Target, a porin family protein from Alkalicaulis satelles: MKMLLSASAAMAVLSGGAYAQISQAYVGLGGSRVDADDVNLNAFNVRLGADLNEFFAIEGEGLIGVGDDTAGGVKVKLNYGVAGFVRARAPLGDGFSVHARAGFGWLEAEATAGGMTMSEDESGFGYGAGAEWMFAGPNGLRFDYTRYNMFDDINVWTVSYVRRF

Starting nanobody, numbered sequentially along its chain: QVQLVESGGGLVQAGGSLRLSCAASGFPIALYYTHWYRQAPGKEREWVAAIRFGGKKTHYADSVKGRFTISRDNAKNTVYLQMNSLKPEDTAVYYCNVQTFGRSRNRKDYWGQGTQVTVSA

All structures and binding effects here come from computation, not measurement.

## Variant 1

Would L31R/G102T outcompete the starting design for the target?

Prediction: No, it would plausibly lose by a wide margin. The binder's Leu31, in CDR1, lies against a largely nonpolar target patch of Ala111, Thr112, Ala113, Met116 and Met118, while Gly102 in CDR3 only grazes the target's Glu120, Glu122 and Phe151. The variant has no reliable modelled placement. Charged arginine probably suits that patch poorly, though either edit could be responsible.

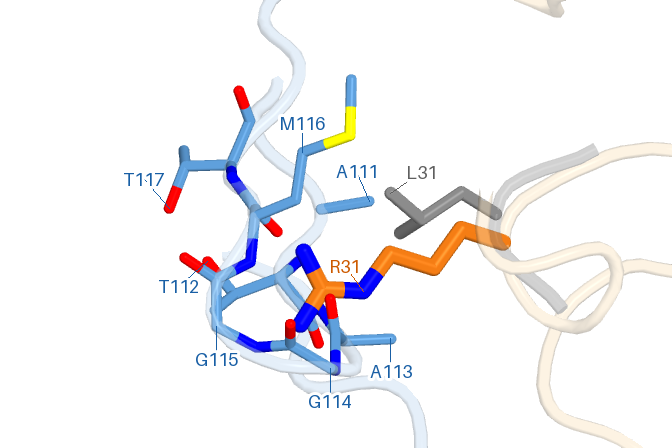
L31R near target Ala111, Ala113 and Met116, with the old side chain gray, the new one orange and target residues blue. Throughout, dashed lines are the polar contacts of just the one model drawn; the text counts only contacts that most of the models share.

## Variant 2

Should Y32M/R52H be considered a downgrade from the starting design?

Prediction: Yes, a large one. The binder's Tyr32 rests on target Met118, and Arg52 in CDR2 forms salt bridges with target Asp37 and Asp152. The variant cannot be placed confidently. Shorter, mostly neutral histidine is unlikely to keep those bridges, but losing the tyrosine ring may also matter.

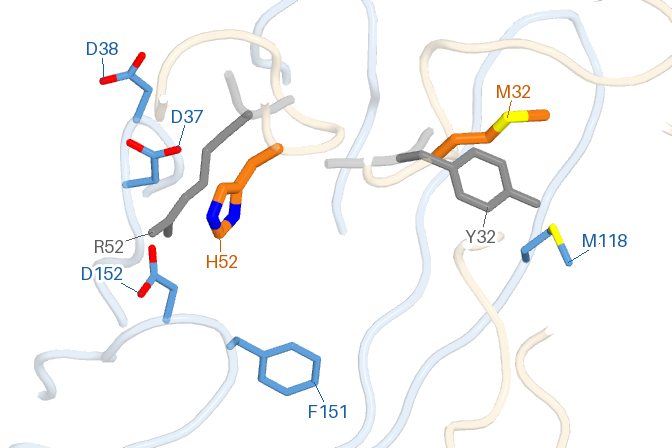
Y32M/R52H near target Asp37, Met118 and Asp152.

## Variant 3

Is binding gained or reduced with G54K/R103K?

Prediction: Greatly reduced. The binder's Gly54 in CDR2 brushes target Asp38, Ala71 and Gly72, and Arg103 in CDR3 leans on target Glu122. No dependable complex emerges. The swap at 103 preserves charge, so a long lysine crowding position 54 is the likelier, though unproven, cause.

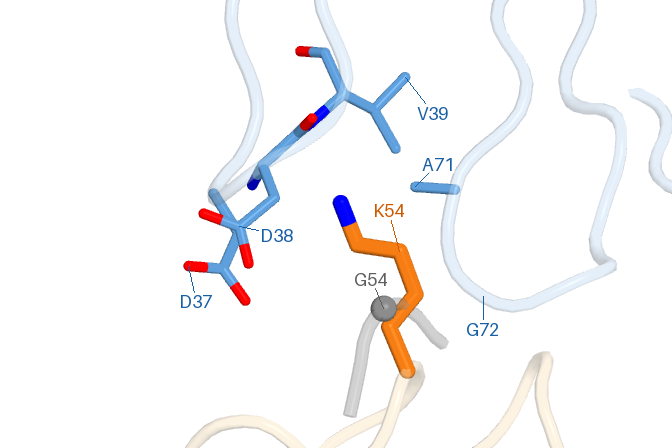
G54K near target Asp38, Ala71 and Gly72.

## Variant 4

Is L31N/G102H tolerated without loss of affinity?

Prediction: No, much affinity is lost. The binding arrangement becomes uncertain. Asparagine brings a polar amide to the nonpolar patch that the binder's Leu31 covers, and histidine adds bulk beside target Glu120 and Phe151. Their effects cannot be separated.

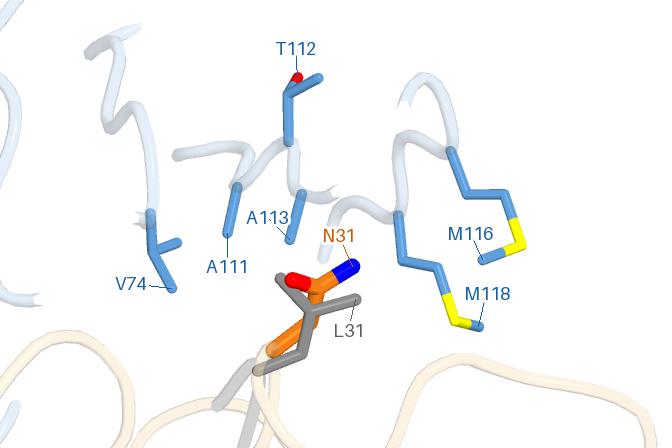
L31N near target Ala111, Ala113, Met116 and Met118.

## Variant 5

How does L31M compare with the starting design?

Prediction: It probably underperforms. This lone edit keeps binder position 31 hydrophobic, yet leaves no trustworthy pose. Leucine's branched shape may fit among the target's alanines and methionines better than a flexible, unbranched chain does.

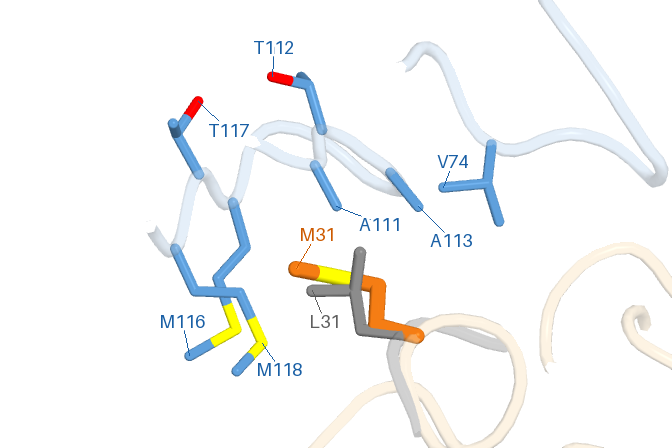
L31M near target Ala111, Ala113, Met116 and Met118.

## Variant 6

Should L31S be considered a gain-of-binding variant?

Prediction: No, it loses binding heavily. Its position on the target is unresolved. Small, polar serine presumably leaves the patch around target Ala111 and Met118 uncovered. The setback exceeds that with methionine, suggesting that nonpolar bulk matters as well as shape.

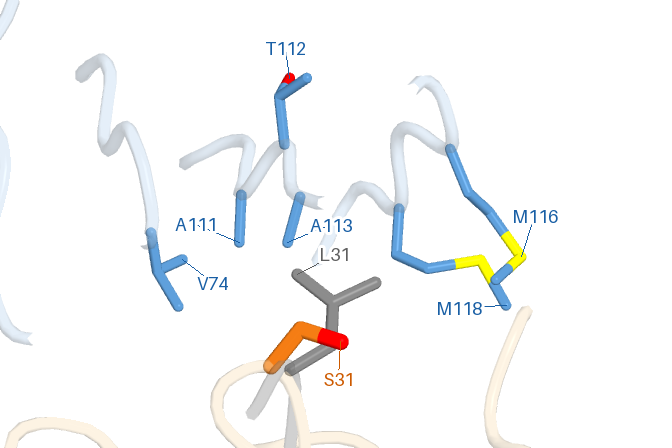
L31S near target Ala111, Ala113, Met116 and Met118.

## Variant 7

Would K56G outcompete the starting design?

Prediction: Yes, plausibly it would. Binder position 56, in CDR2, only skims target Asp38, whether it is lysine or glycine. The changes lie elsewhere: the binder's Leu31 gains contact with target Val74, and Ser104 with target Glu122. Meanwhile the binder's Phe53 leaves target Val74 and Val76, and Arg52 fits less closely against target Asp152. Glycine may let the loop settle differently, but these exchanges do not clearly explain the gain. K56G is carried forward.

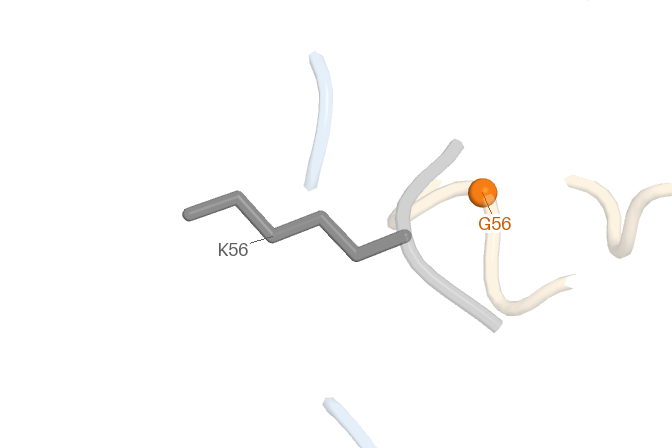
K56G, with no target residue close enough to be drawn.

## Variant 8

Is R103S a downgrade from the best design so far, which carries K56G?

Prediction: No, essentially a lateral move. In this design the binder's Arg103 has only glancing contact with target Asp121 and Glu122, as does serine. Despite the acidic neighbours, the charge seems to contribute little in this pose. The edit is not kept.

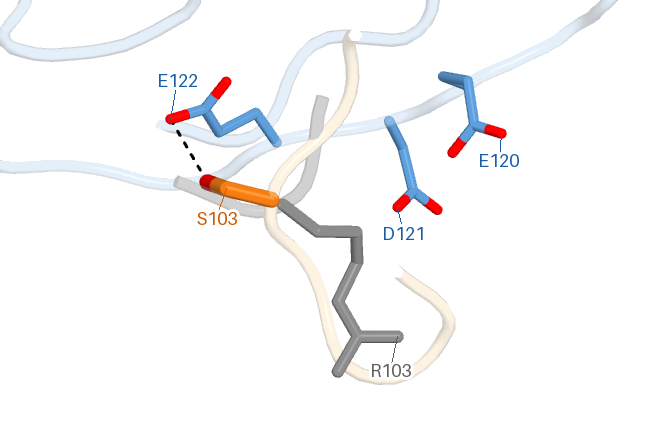
R103S near target Glu120, Asp121 and Glu122.

## Variant 9

Is binding gained or reduced with F53Y?

Prediction: Sharply reduced. The binder's Phe53 now only brushes target Asp38, yet adding a hydroxyl leaves no credible placement. So light a contact does not explain so large a loss.

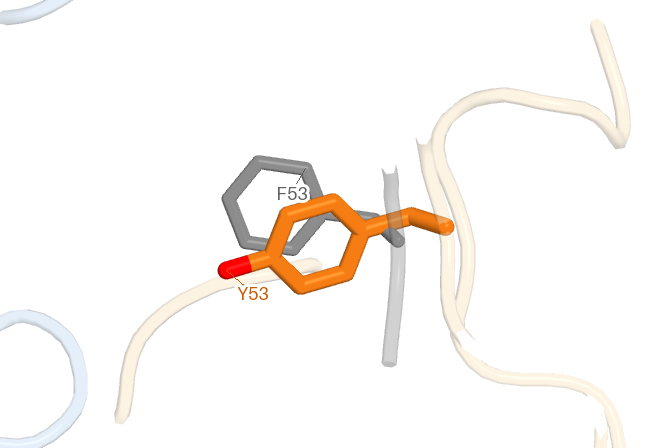
F53Y, with no target residue close enough to be drawn.

## Variant 10

Is A30P/G55E tolerated without loss of affinity?

Prediction: No, affinity falls steeply. The binder's Ala30 grazes target Val74, and the backbone of Gly55 hydrogen-bonds to target Asp38. The variant does not settle convincingly on the target. Glutamate could repel that aspartate, or proline could distort CDR1.

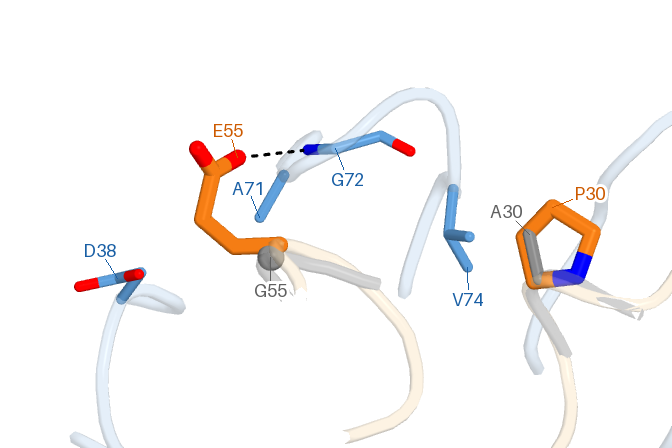
A30P/G55E near target Asp38, Ala71, Gly72 and Val74.

## Variant 11

How does G54H/G56N compare with the best design so far?

Prediction: It probably underperforms by far. Both binder glycines lie lightly against target Asp38, with Gly54 also near target Ala71, Gly72 and Val74. No reliable complex is modelled. Histidine may be too bulky here, and asparagine may undo the benefit of glycine at 56.

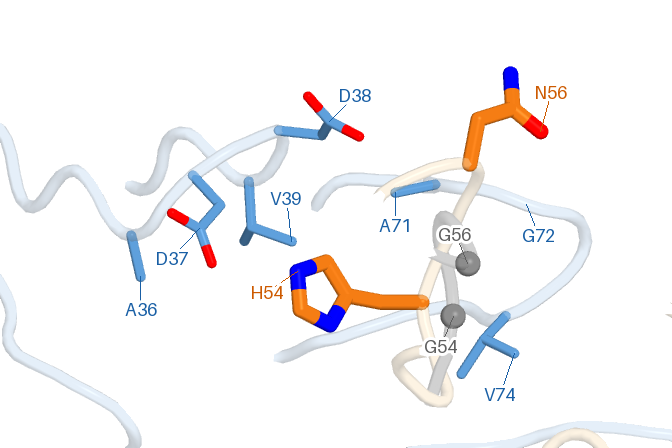
G54H/G56N near target Asp38, Ala71, Gly72 and Val74.

## Variant 12

Should G54I/R103S be considered a gain-of-binding variant?

Prediction: No, it loses a great deal of binding. The pose is again uncertain. Since R103S alone is about neutral, isoleucine at binder position 54 is the likely cause. Although hydrophobic like the nearby target Val74, its branched side chain may fit neither the space nor the turn of the loop.

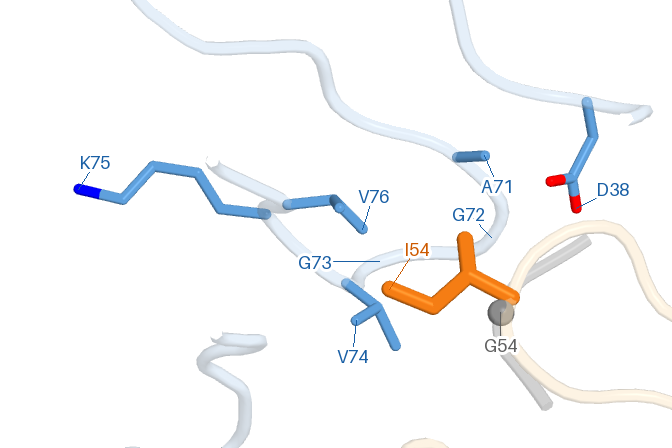
G54I near target Asp38, Gly72, Val74 and Val76.

## Variant 13

Would P28A/G54P outcompete the best design so far?

Prediction: Yes, it plausibly would. Where the binder's Gly54 makes only light contact, Pro54 nestles against target Asp38, Val74 and Val76. In CDR1, Ala28 keeps the contact that Pro28 has with target Met116 but gives up Ala113.

Elsewhere, the binder's Tyr33 gains a hydrogen bond to target Asp152, and Phe53 meets target Val74 and Ala111. The binder's Leu31 loses target Val74, and Phe101 loses target Ala109. Proline's compact ring may supply nonpolar surface and steady the loop where longer or branched side chains fit poorly, though neither edit is tested alone. Both are carried forward.

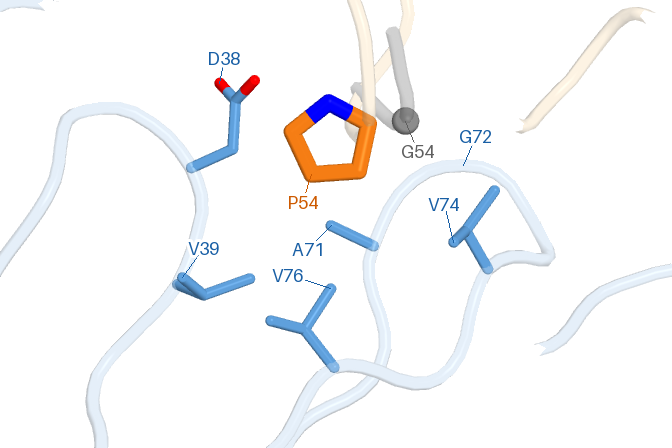
G54P near target Asp38, Val74 and Val76.

## Variant 14

Should F27P/L31E be considered a downgrade from the best design so far?

Prediction: Yes, a severe one. The binder's Phe27 only skims target Met116, while Leu31 still covers its nonpolar patch. The variant finds no convincing position. A carboxylate on that patch is probably costly, in keeping with the other replacements of Leu31, but proline could also reshape CDR1.

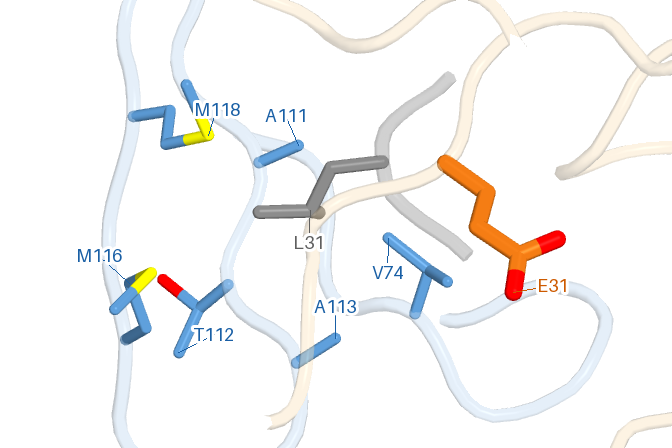
L31E near target Ala111, Ala113, Met116 and Met118.

## Variant 15

Is binding gained or reduced with G26N/F101W?

Prediction: Gained. In the binder's CDR3, Trp101 keeps phenylalanine's contacts with target Met118, Glu120 and Phe151, and trades Ala111 for Ala109 and Glu110. Binder position 26 only grazes target Met116, before and after. The binder's Ala28 also reaches target Ala113 and Thr100 meets target Met118, while Pro54 draws away from target Asp38. The broader ring plausibly covers the target's strands better, though its contribution is not isolated. Both edits are carried forward.

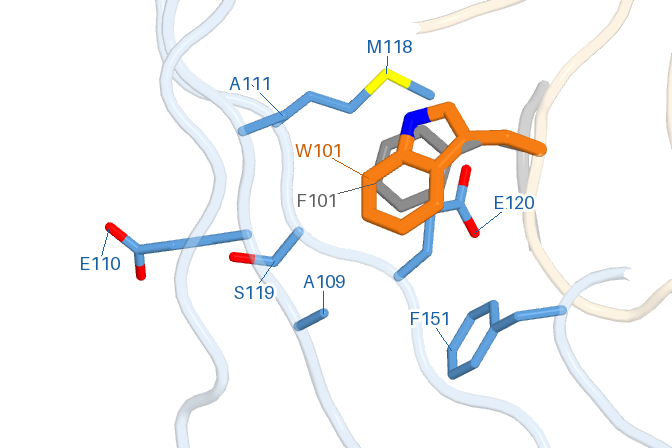
F101W near target Ala109, Glu110, Met118, Glu120 and Phe151.

## Variant 16

Is R103I tolerated without loss of affinity?

Prediction: No, affinity is lost. In the best design so far, the binder's Arg103 forms a salt bridge with target Asp121. Isoleucine cannot, and merely brushes target Glu122. Losing the bridge probably explains the drop, since the neutral result with serine comes from a design that lacks it. Arg103 stays.

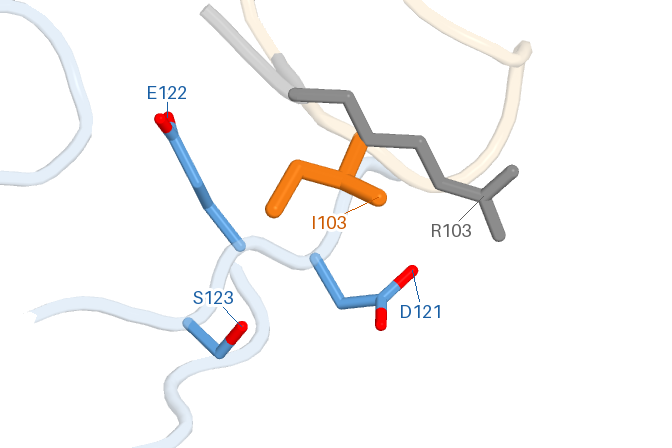
R103I near target Asp121 and Glu122.

## What the predictions favor

The best design overall carries G26N/P28A/G54P/K56G/F101W. It is predicted to bind far better than the start, with a confidently modelled interface.

Final sequence: QVQLVESGGGLVQAGGSLRLSCAASNFAIALYYTHWYRQAPGKEREWVAAIRFPGGKTHYADSVKGRFTISRDNAKNTVYLQMNSLKPEDTAVYYCNVQTWGRSRNRKDYWGQGTQVTVSA

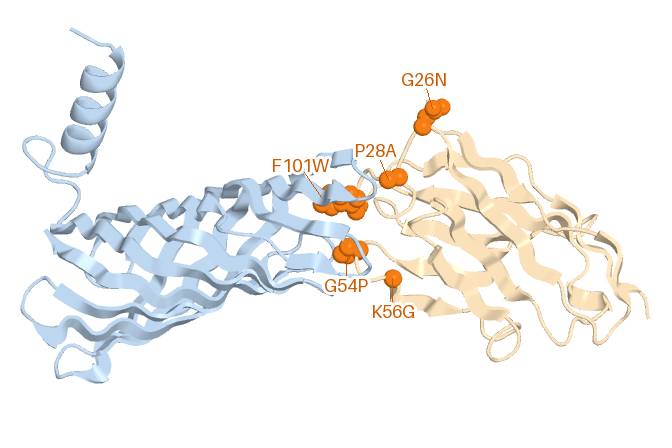
The final complex, with the target pale blue, the binder pale orange and side chains that differ from the start as orange spheres.

The predictions favor nonpolar coverage of the target's strands around Ala111, Ala113, Met116 and Met118. On the binder, that means leucine at 31, flanked by Ala28, Tyr32 and Thr100, and a large aromatic at 101 reaching target Phe151. In CDR2, Phe53 and a compact Pro54 cover target Val74, with glycine favored at 56.

The target's acidic residues call for positive charges and hydrogen-bond donors. The binder's Arg52 pairs with target Asp37 and Asp152, and Arg103 with target Asp121. The binder's Tyr33, Gly55 backbone and Ser104 hydrogen-bond to target Asp152, Asp38 and Glu122 respectively. Framework residues Arg72 and Asn74 of the binder hold the backbone of target Gly72.

The predictions argue against replacing the binder's Leu31, even with methionine, and against tyrosine at 53, long or branched side chains at 54, and isoleucine in place of a salt-bridging Arg103. Histidine at 52, glutamate at 55 and larger residues at 102 are also suspect, though each is tested only alongside another edit.